Mutations in a minibinder against a bacterial lysozyme

The starting design was a 70-residue minibinder, modelled with three strands and an adjoining loop lying against a largely helical face of a bacterial lysozyme. Every structure and binding effect described here was computed, and none was measured.

Target sequence: MKISESGINKLKNYEGLKLKAYPDPATGAAPWTIGYGHTKGVESGQVITTQQAEEFLHQDFIPVYAAIQQLVKVPLTQGQFDALCSLIFNLGIGNFTHSTLLKKLNTGDYQGAAKEFVKWNSVNGKELVALRMRSESAQKTFLSIT

Starting design: QDDDYLYILGNVTFTYKGKKYSAMWYGLYNKKTKKIELADTPKDTKLPKDAEKYLVKLAKKYALEAVKAQ

In silico complex, binder last:
């Protein structure tokens, strides 16, 4: 199973598209970000095309798909899969692996897992409106019937 | 997922310059060519840069071993 076109379009909207590398606002430097939230191997001054941004996004989903395939032991709808893709892309595989969300999901507690989505809304102990909106959107997608 | 590919995630404990580390690696195996097309560490990996480079050199081997073990 792969992220749906609808799921990837939502994620693109949250990440936004940047064709020139920009710094981490917390450090003023590395890690640098380009494309749709891509950070691996990105250097100051790097410029890419939209096609390269799409290629980076595809590459960045490979470990996300690997994590879902290996770690999720229960059936997923397409909406549930898309929501997990968005969550893992945002918070990283390590946080997902050790999450209460994954533990609840693997017991078949889909509703309990859904409630965990909105807990991923903070940076350095401070809630960010943008992260809350992303986590609430992912929760809504997870609870959708499709 | 894709019938032509196997997505692999693993965790490894390894020693580098006398220190013990635990980290994840992932692999993309092409079932038609029987080759690992990509083997790397996730973007959220928390390792010193030189330890991470060491792990990346080994990730293709780990991915092949995981494929053979299934």
């Amino acid at each position: 199973m792969k992220i749906s076109e609808s799921g990837i379009n939502k994620l693109k909207n949250y990440e936004g598209l940047k064709l020139k590398a920009y710094p981490d606002p917390a450090t003023g430097a590395a890690p640098w970000t380009i494309g749709y939230g891509h950070t691996k191997g990105v250097e100051s001054g790097q410029v890419i095309t939209t096609q390269q941004a799409e290629e980076f996004l595809h590459q960045d989903f490979i470990p996300v798909y690997a994590a879902i395939q290996q770690l999720v032991k229960v059936p997923l709808t397409q909406g549930q899969f898309d929501a997990l893709c968005s969550l893992i892309f945002n918070l990283g595989i390590g946080n997902f692996t050790h999450s209460t969300l994954l533990k609840k999901l693997n017991t078949g507690d889909y509703q309990g897992a859904a409630k965990e989505f909105v807990k991923w809304n903070s940076v350095n102990g401070k809630e960010l409106v943008a992260l809350r909106m992303r986590s609430e959107s992912a929760q809504k997608t997870f609870l959708s019937i499709t | 997922q894709d019938d032509d590919y196997l997505y692999i995630l693993g965790n490894v404990t390894f020693t580098y310059k006398g220190k013990k580390y635990s980290a994840m690696w992932y692999g993309l195996y092409n079932k038609k060519t029987k080759k690992i097309e990509l083997a790397d560490t996730p973007k959220d990996t928390k390792l010193p840069k030189d330890a991470e480079k060491y792990l990346v050199k080994l990730a293709k081997k780990y991915a092949l071993e995981a494929v053979k073990a299934q």

The binder's first strand placed Y7 against target I62, Y65, A66 and Q69, with L9 nearby. Binder M24, Y26, L28 and L38, on the other two strands, covered target I62, P63 and I93, while the loop carrying P42 and D44 reached target G92 to G94. Binder D40 and E52 formed salt bridges with target K40, to which binder T41 hydrogen-bonded, and binder D2 paired with target K2. Each step mutated the working design, meaning the best one so far, and was compared with it.

The first step was L9->T. This leucine had packed against target A66, A67, Q70, L71 and I93 and made a backbone hydrogen bond to Q70. Predicted binding was much weaker, and the leucine stayed. No reliable bound arrangement emerged. Threonine is shorter and more polar, so it probably could not fill this mostly nonpolar patch.

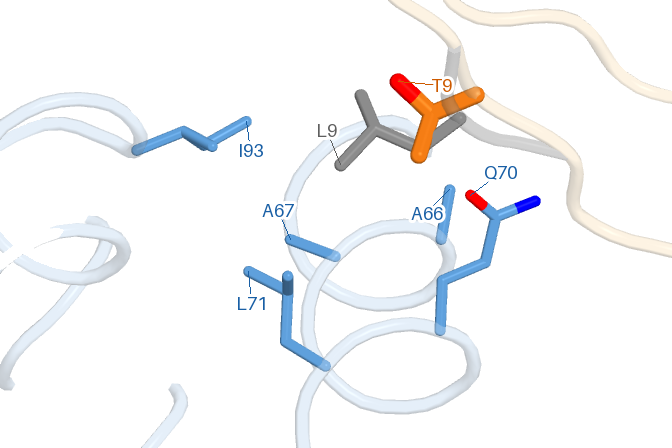
L9->T beside target A66, A67, Q70, L71 and I93, with the old side chain gray, the new one orange and target residues blue. Only one of the repeated predictions is pictured each time, with dashes for its possible hydrogen bonds; the description keeps to bonds found in a majority of the models.

Next came Q1->A/M24->R/Y26->M. Binder Q1 had no stable contact, while on the second strand M24 lay against target I93 and Y26 against I62 and P63. The variant underperformed badly in silico and was dropped. It could not be placed with confidence. A charge beside I93 or the loss of the aromatic ring could have been responsible, but the step did not separate the mutations.

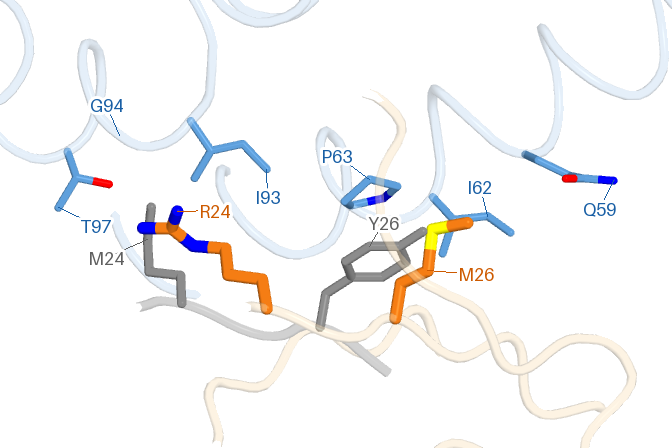
Y26->M and M24->R with target Q59, I62, P63, I93, G94 and T97.

D44->E lengthened a loop residue that had rested on target G92 and hydrogen-bonded to the backbone of I93 and G94. The mutation was predicted to be harmless, though without benefit, and was not adopted. Glutamate kept the G92 contact and the I93 bond. Elsewhere, binder K43 gained packing on target F89, and binder L9 lost its packing on Q70. Either carboxylate seemed able to engage this stretch of backbone.

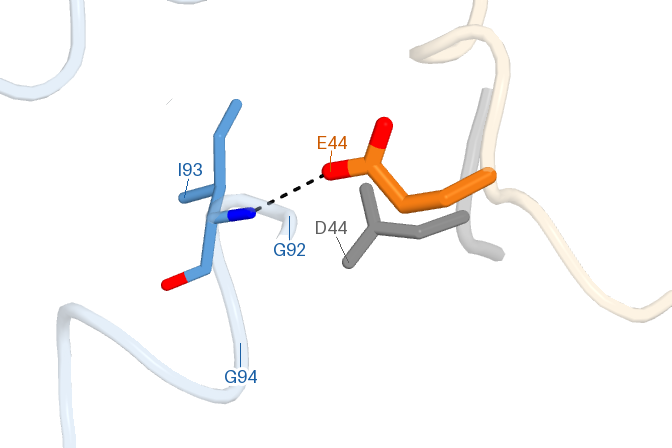
D44->E with target G92, I93 and G94.

Q1->Y/L6->Q/I8->M altered the binder's N-terminus and first strand. Q1 had no lasting contact, L6 grazed target Q69, and I8 grazed target A66. Predicted binding was about the same, leaving the working design in place. The new tyrosine brushed target K2, the glutamine made no consistent contact, and the methionine still only skimmed A66. These positions were probably too peripheral to matter much.

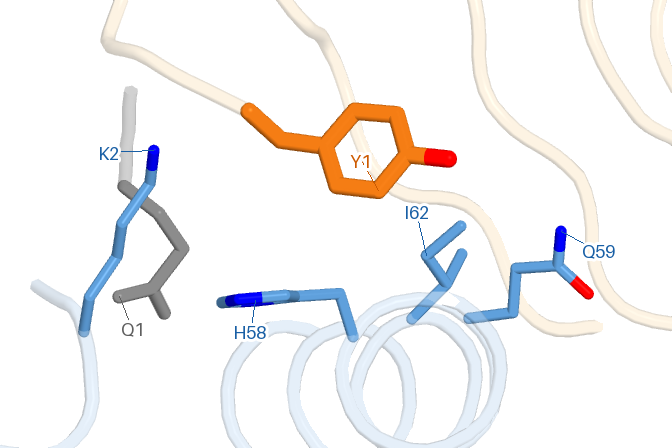
Q1->Y with target K2, H58, Q59 and I62, the old binder overlaid on the new pose.

L9->K returned to the leucine that sat among target A66, A67, Q70, L71 and I93. This was predicted to be very harmful and was discarded. The model found no convincing pose. Lysine has the reach that threonine lacks, but it ends in a charge, so the two results together suggested that the patch called for nonpolar bulk.

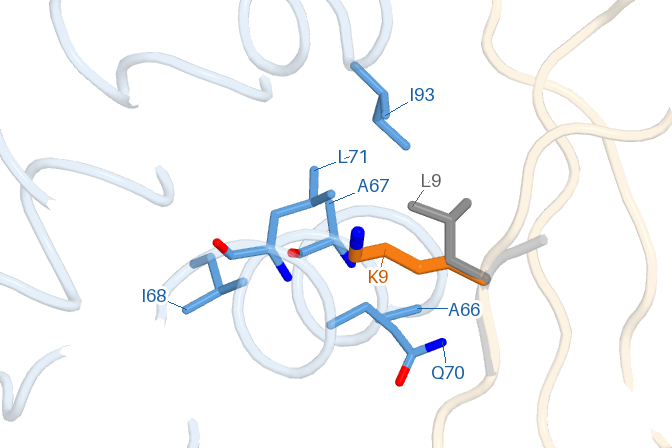
L9->K overlaid on the earlier design's pose, with target A66, A67, I68, Q70, L71 and I93.

The following step combined L6->D/D44->E/A59->L. Binder L6 had lightly touched target Q69, D44 had engaged target G92 to G94, and A59, in the binder's helix, had no steady contact. The combination outperformed the starting design in silico and became the working design. E44 packed on G92 and bonded to the backbone of both I93 and G94, while D6 and L59 stayed clear of the target. Binder D2 lost its packing and salt bridge with target K2, and binder L9 its packing on A66. These contacts did not explain the gain, and D44->E alone had been neutral.

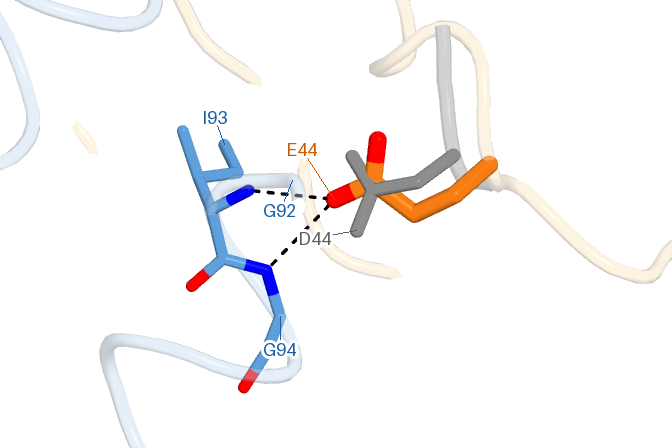
D44->E with target G92, I93 and G94.

Q1->L/E44->H/E52->H followed. Binder Q1 now brushed target M1, K2 and Q69, E44 held the backbone of target I93 and G94, and E52, in the helix, formed a salt bridge with target K40. Predicted binding became far weaker, and none of the three was kept. No dependable pose remained. Removing two interacting carboxylates was a plausible cause, although no single mutation could be blamed.

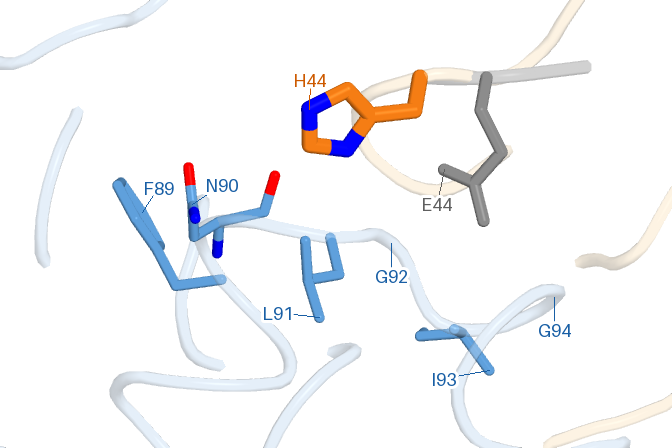
E44->H with target F89, N90, L91, G92, I93 and G94.

E44->D reversed one of the adopted mutations, shortening the side chain that lay on target G92 and bonded to I93 and G94. In silico it performed about as well as the working design, which retained E44. Aspartate kept the G92 packing and the G94 bond. The extra length of glutamate therefore seemed to contribute little by itself.

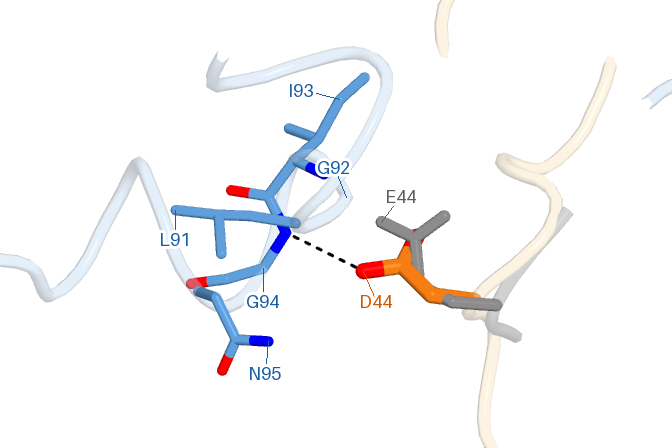
E44->D with target L91, G92, I93, G94 and N95.

L58->K changed a residue in the binder's helix that had no regular contact with the target. It was predicted to be helpful and was carried forward. The lysine did not engage the target either, so interface contacts offered no explanation. It may have suited the helix surface better or usefully shifted the binder's charge.

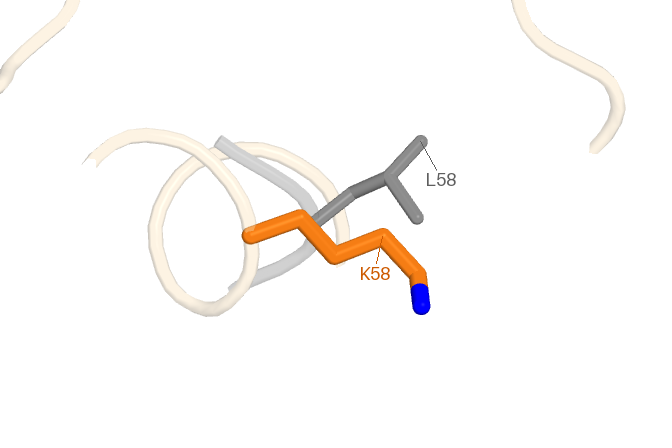
L58->K, with no target residue close enough to be drawn.

Y26->F removed the hydroxyl from the ring that lay over target I62 and P63. Predicted binding was essentially unchanged, and the tyrosine was retained. Phenylalanine packed on the same residues, suggesting that the hydroxyl added little against these nonpolar side chains.

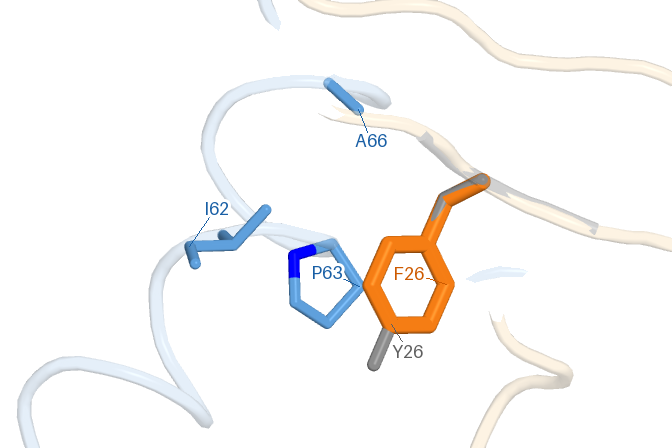
Y26->F with target I62, P63 and A66.

Y26->G took away the entire side chain covering target I62 and P63. The variant fell far short of the working design in silico and was set aside. Glycine only grazed I62, P63 and A66. Binder Y7 and L28 also came off I62, and binder E44 lost its bond to G94. New packing of binder L9 on A66 and A67, and of binder P42 on P63, did not compensate. The ring probably helped seat its neighbours as well as supplying contact of its own.

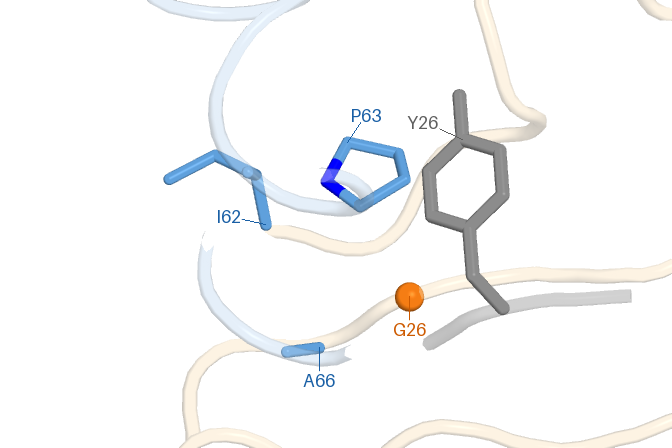
Y26->G with target I62, P63 and A66.

M24->I put a branched side chain in place of the methionine resting on target I93. The swap was predicted to be harmless but no improvement, so M24 remained. Isoleucine also packed on I93. Binder L9 gained contact with I93 and binder K43 with F89, while binder L28 left I62 and binder E44 lost its G94 bond. The position apparently accepted more than one nonpolar shape.

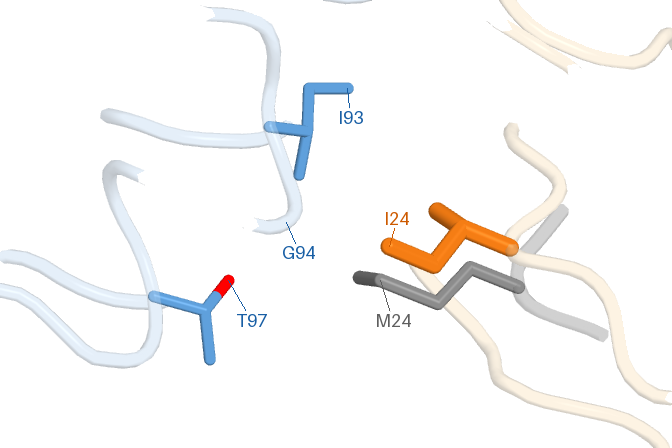
M24->I with target I93, G94 and T97.

Y26->E substituted an acid for the ring on target I62 and P63. Predicted binding was markedly weaker, and the mutation was not taken up. The binder had no trustworthy placement. Glutamate likely failed to replace the ring's broad surface while also bringing a charge to side chains that could not pair with it.

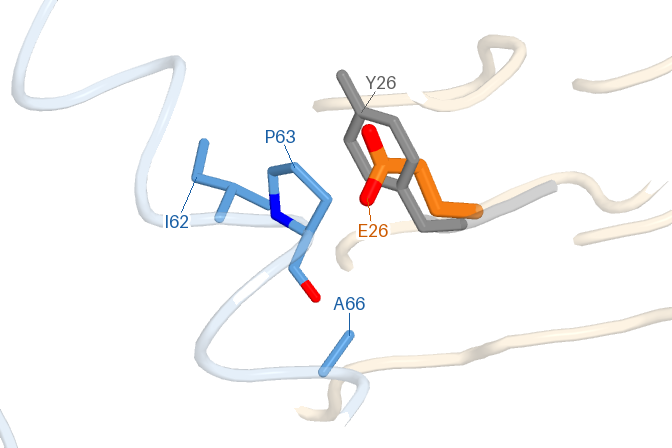
Y26->E overlaid on the earlier design's pose, with target I62, P63 and A66.

I8->L/Y26->F/E44->D grouped three conservative mutations. Binder I8 had skimmed target A66, Y26 had covered I62 and P63, and E44 had engaged G92 to G94. The set was predicted to be neutral, and the working design stood. L8 still grazed A66, F26 kept the ring's packing, and D44 lay on G92 and bonded to G94. Preserving each side chain's character appeared to be enough.

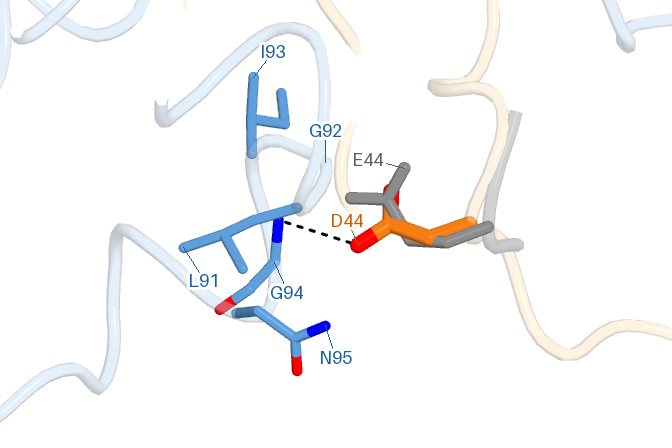
E44->D with target L91, G92, I93, G94 and N95.

P42->L replaced the loop proline that packed against target I93. This variant underperformed in silico, so the proline stayed. Leucine still reached I93, and binder L9 gained contact with A67 and I93, but binder M24 lost its hold on I93. The larger side chain may have displaced the methionine, or the loop may have depended on proline's rigidity.

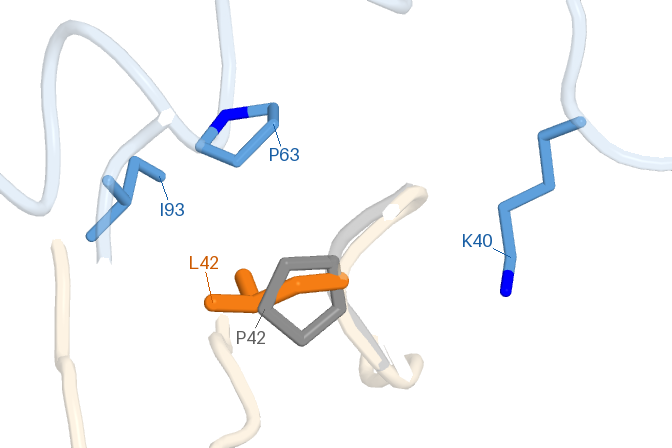
P42->L with target K40, P63 and I93.

Y26->L exchanged the aromatic side chain on target I62 and P63 for an aliphatic one. It was predicted to be strongly harmful and was rejected. The modelled pose was unreliable. Since phenylalanine had been tolerated and glycine and glutamate had not, the position seemed to need a broad, flat ring, with hydrophobicity alone being insufficient.

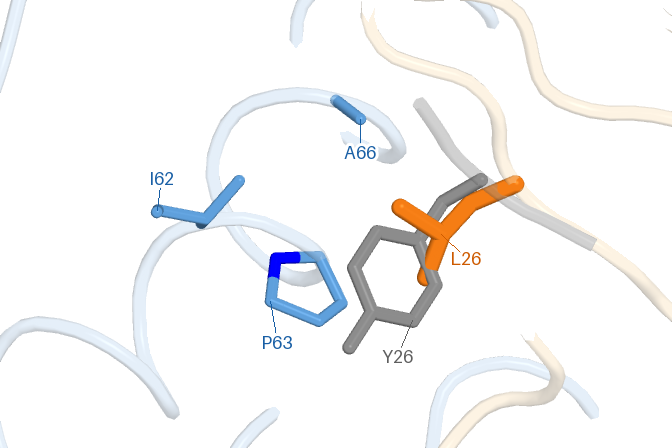
Y26->L overlaid on the earlier design's pose, with target I62, P63 and A66.

L38->K changed a third-strand residue that had packed on target I62. Predicted binding was stronger, and the lysine joined the working design. It still packed on I62, presumably through its hydrocarbon stem. No new salt bridge or hydrogen bond at this position accounted for the gain, though a charged tip may have suited a partly exposed site.

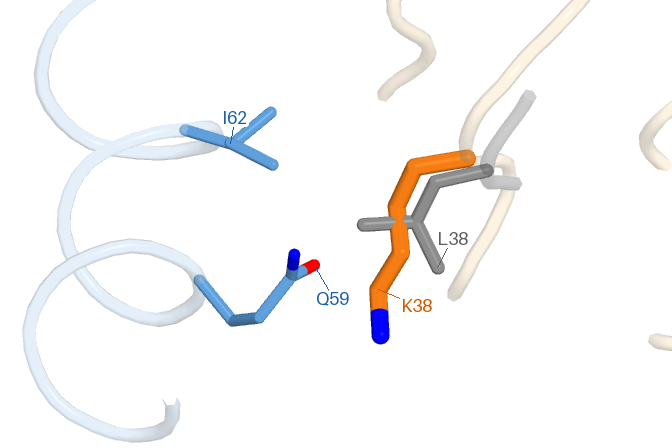
L38->K with target Q59 and I62.

E44->S put a small, neutral side chain where glutamate had lain on target G92 and bonded to the backbone of I93 and G94. The mutation was predicted to be harmful, and E44 was kept. Serine merely brushed G94. It probably lacked the reach and charge that let either acid accept hydrogen bonds from this backbone.

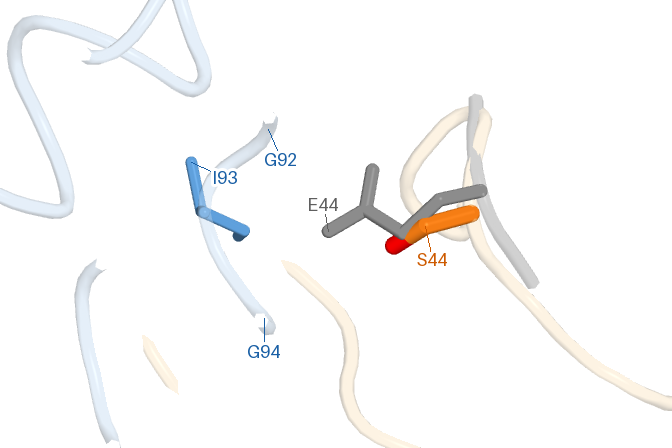
E44->S with target G92, I93 and G94.

The best design overall carried L6->D/L38->K/D44->E/L58->K/A59->L. It far outperformed the starting design in silico, with a confidently predicted interface.

Final design: QDDDYDYILGNVTFTYKGKKYSAMWYGLYNKKTKKIEKADTPKETKLPKDAEKYLVKKLKKYALEAVKAQ

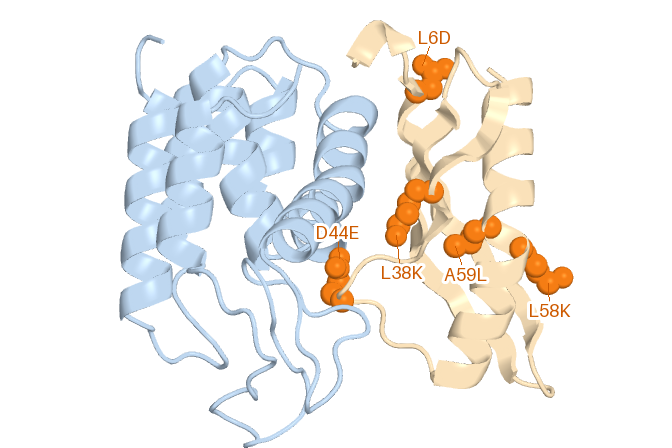
The final complex, with the target pale blue, the binder pale orange and side chains that differ from the start as orange spheres.

Taken together, the predictions favored a nonpolar centre with polar contacts around it. On the binder, that meant an aromatic ring at 26 over target I62 and P63, leucine at 9 against target Q70 and L71, and methionine or isoleucine at 24 with proline at 42 against target I93. Position 44 did best with aspartate or glutamate facing the backbone of target I93 and G94. Binder Y7 and L28 on target I62, and binder D40, T41 and E52 around target K40, persisted in the final model but were never tested individually.

Lysine was favored at binder positions 38 and 58, and the gains came from mutations at the edge of the interface or away from it, for reasons the contacts left open. The predictions argued against putting polar or charged side chains at 9, losing the ring at 26, replacing the proline at 42 with leucine, or giving up the carboxylate at 44.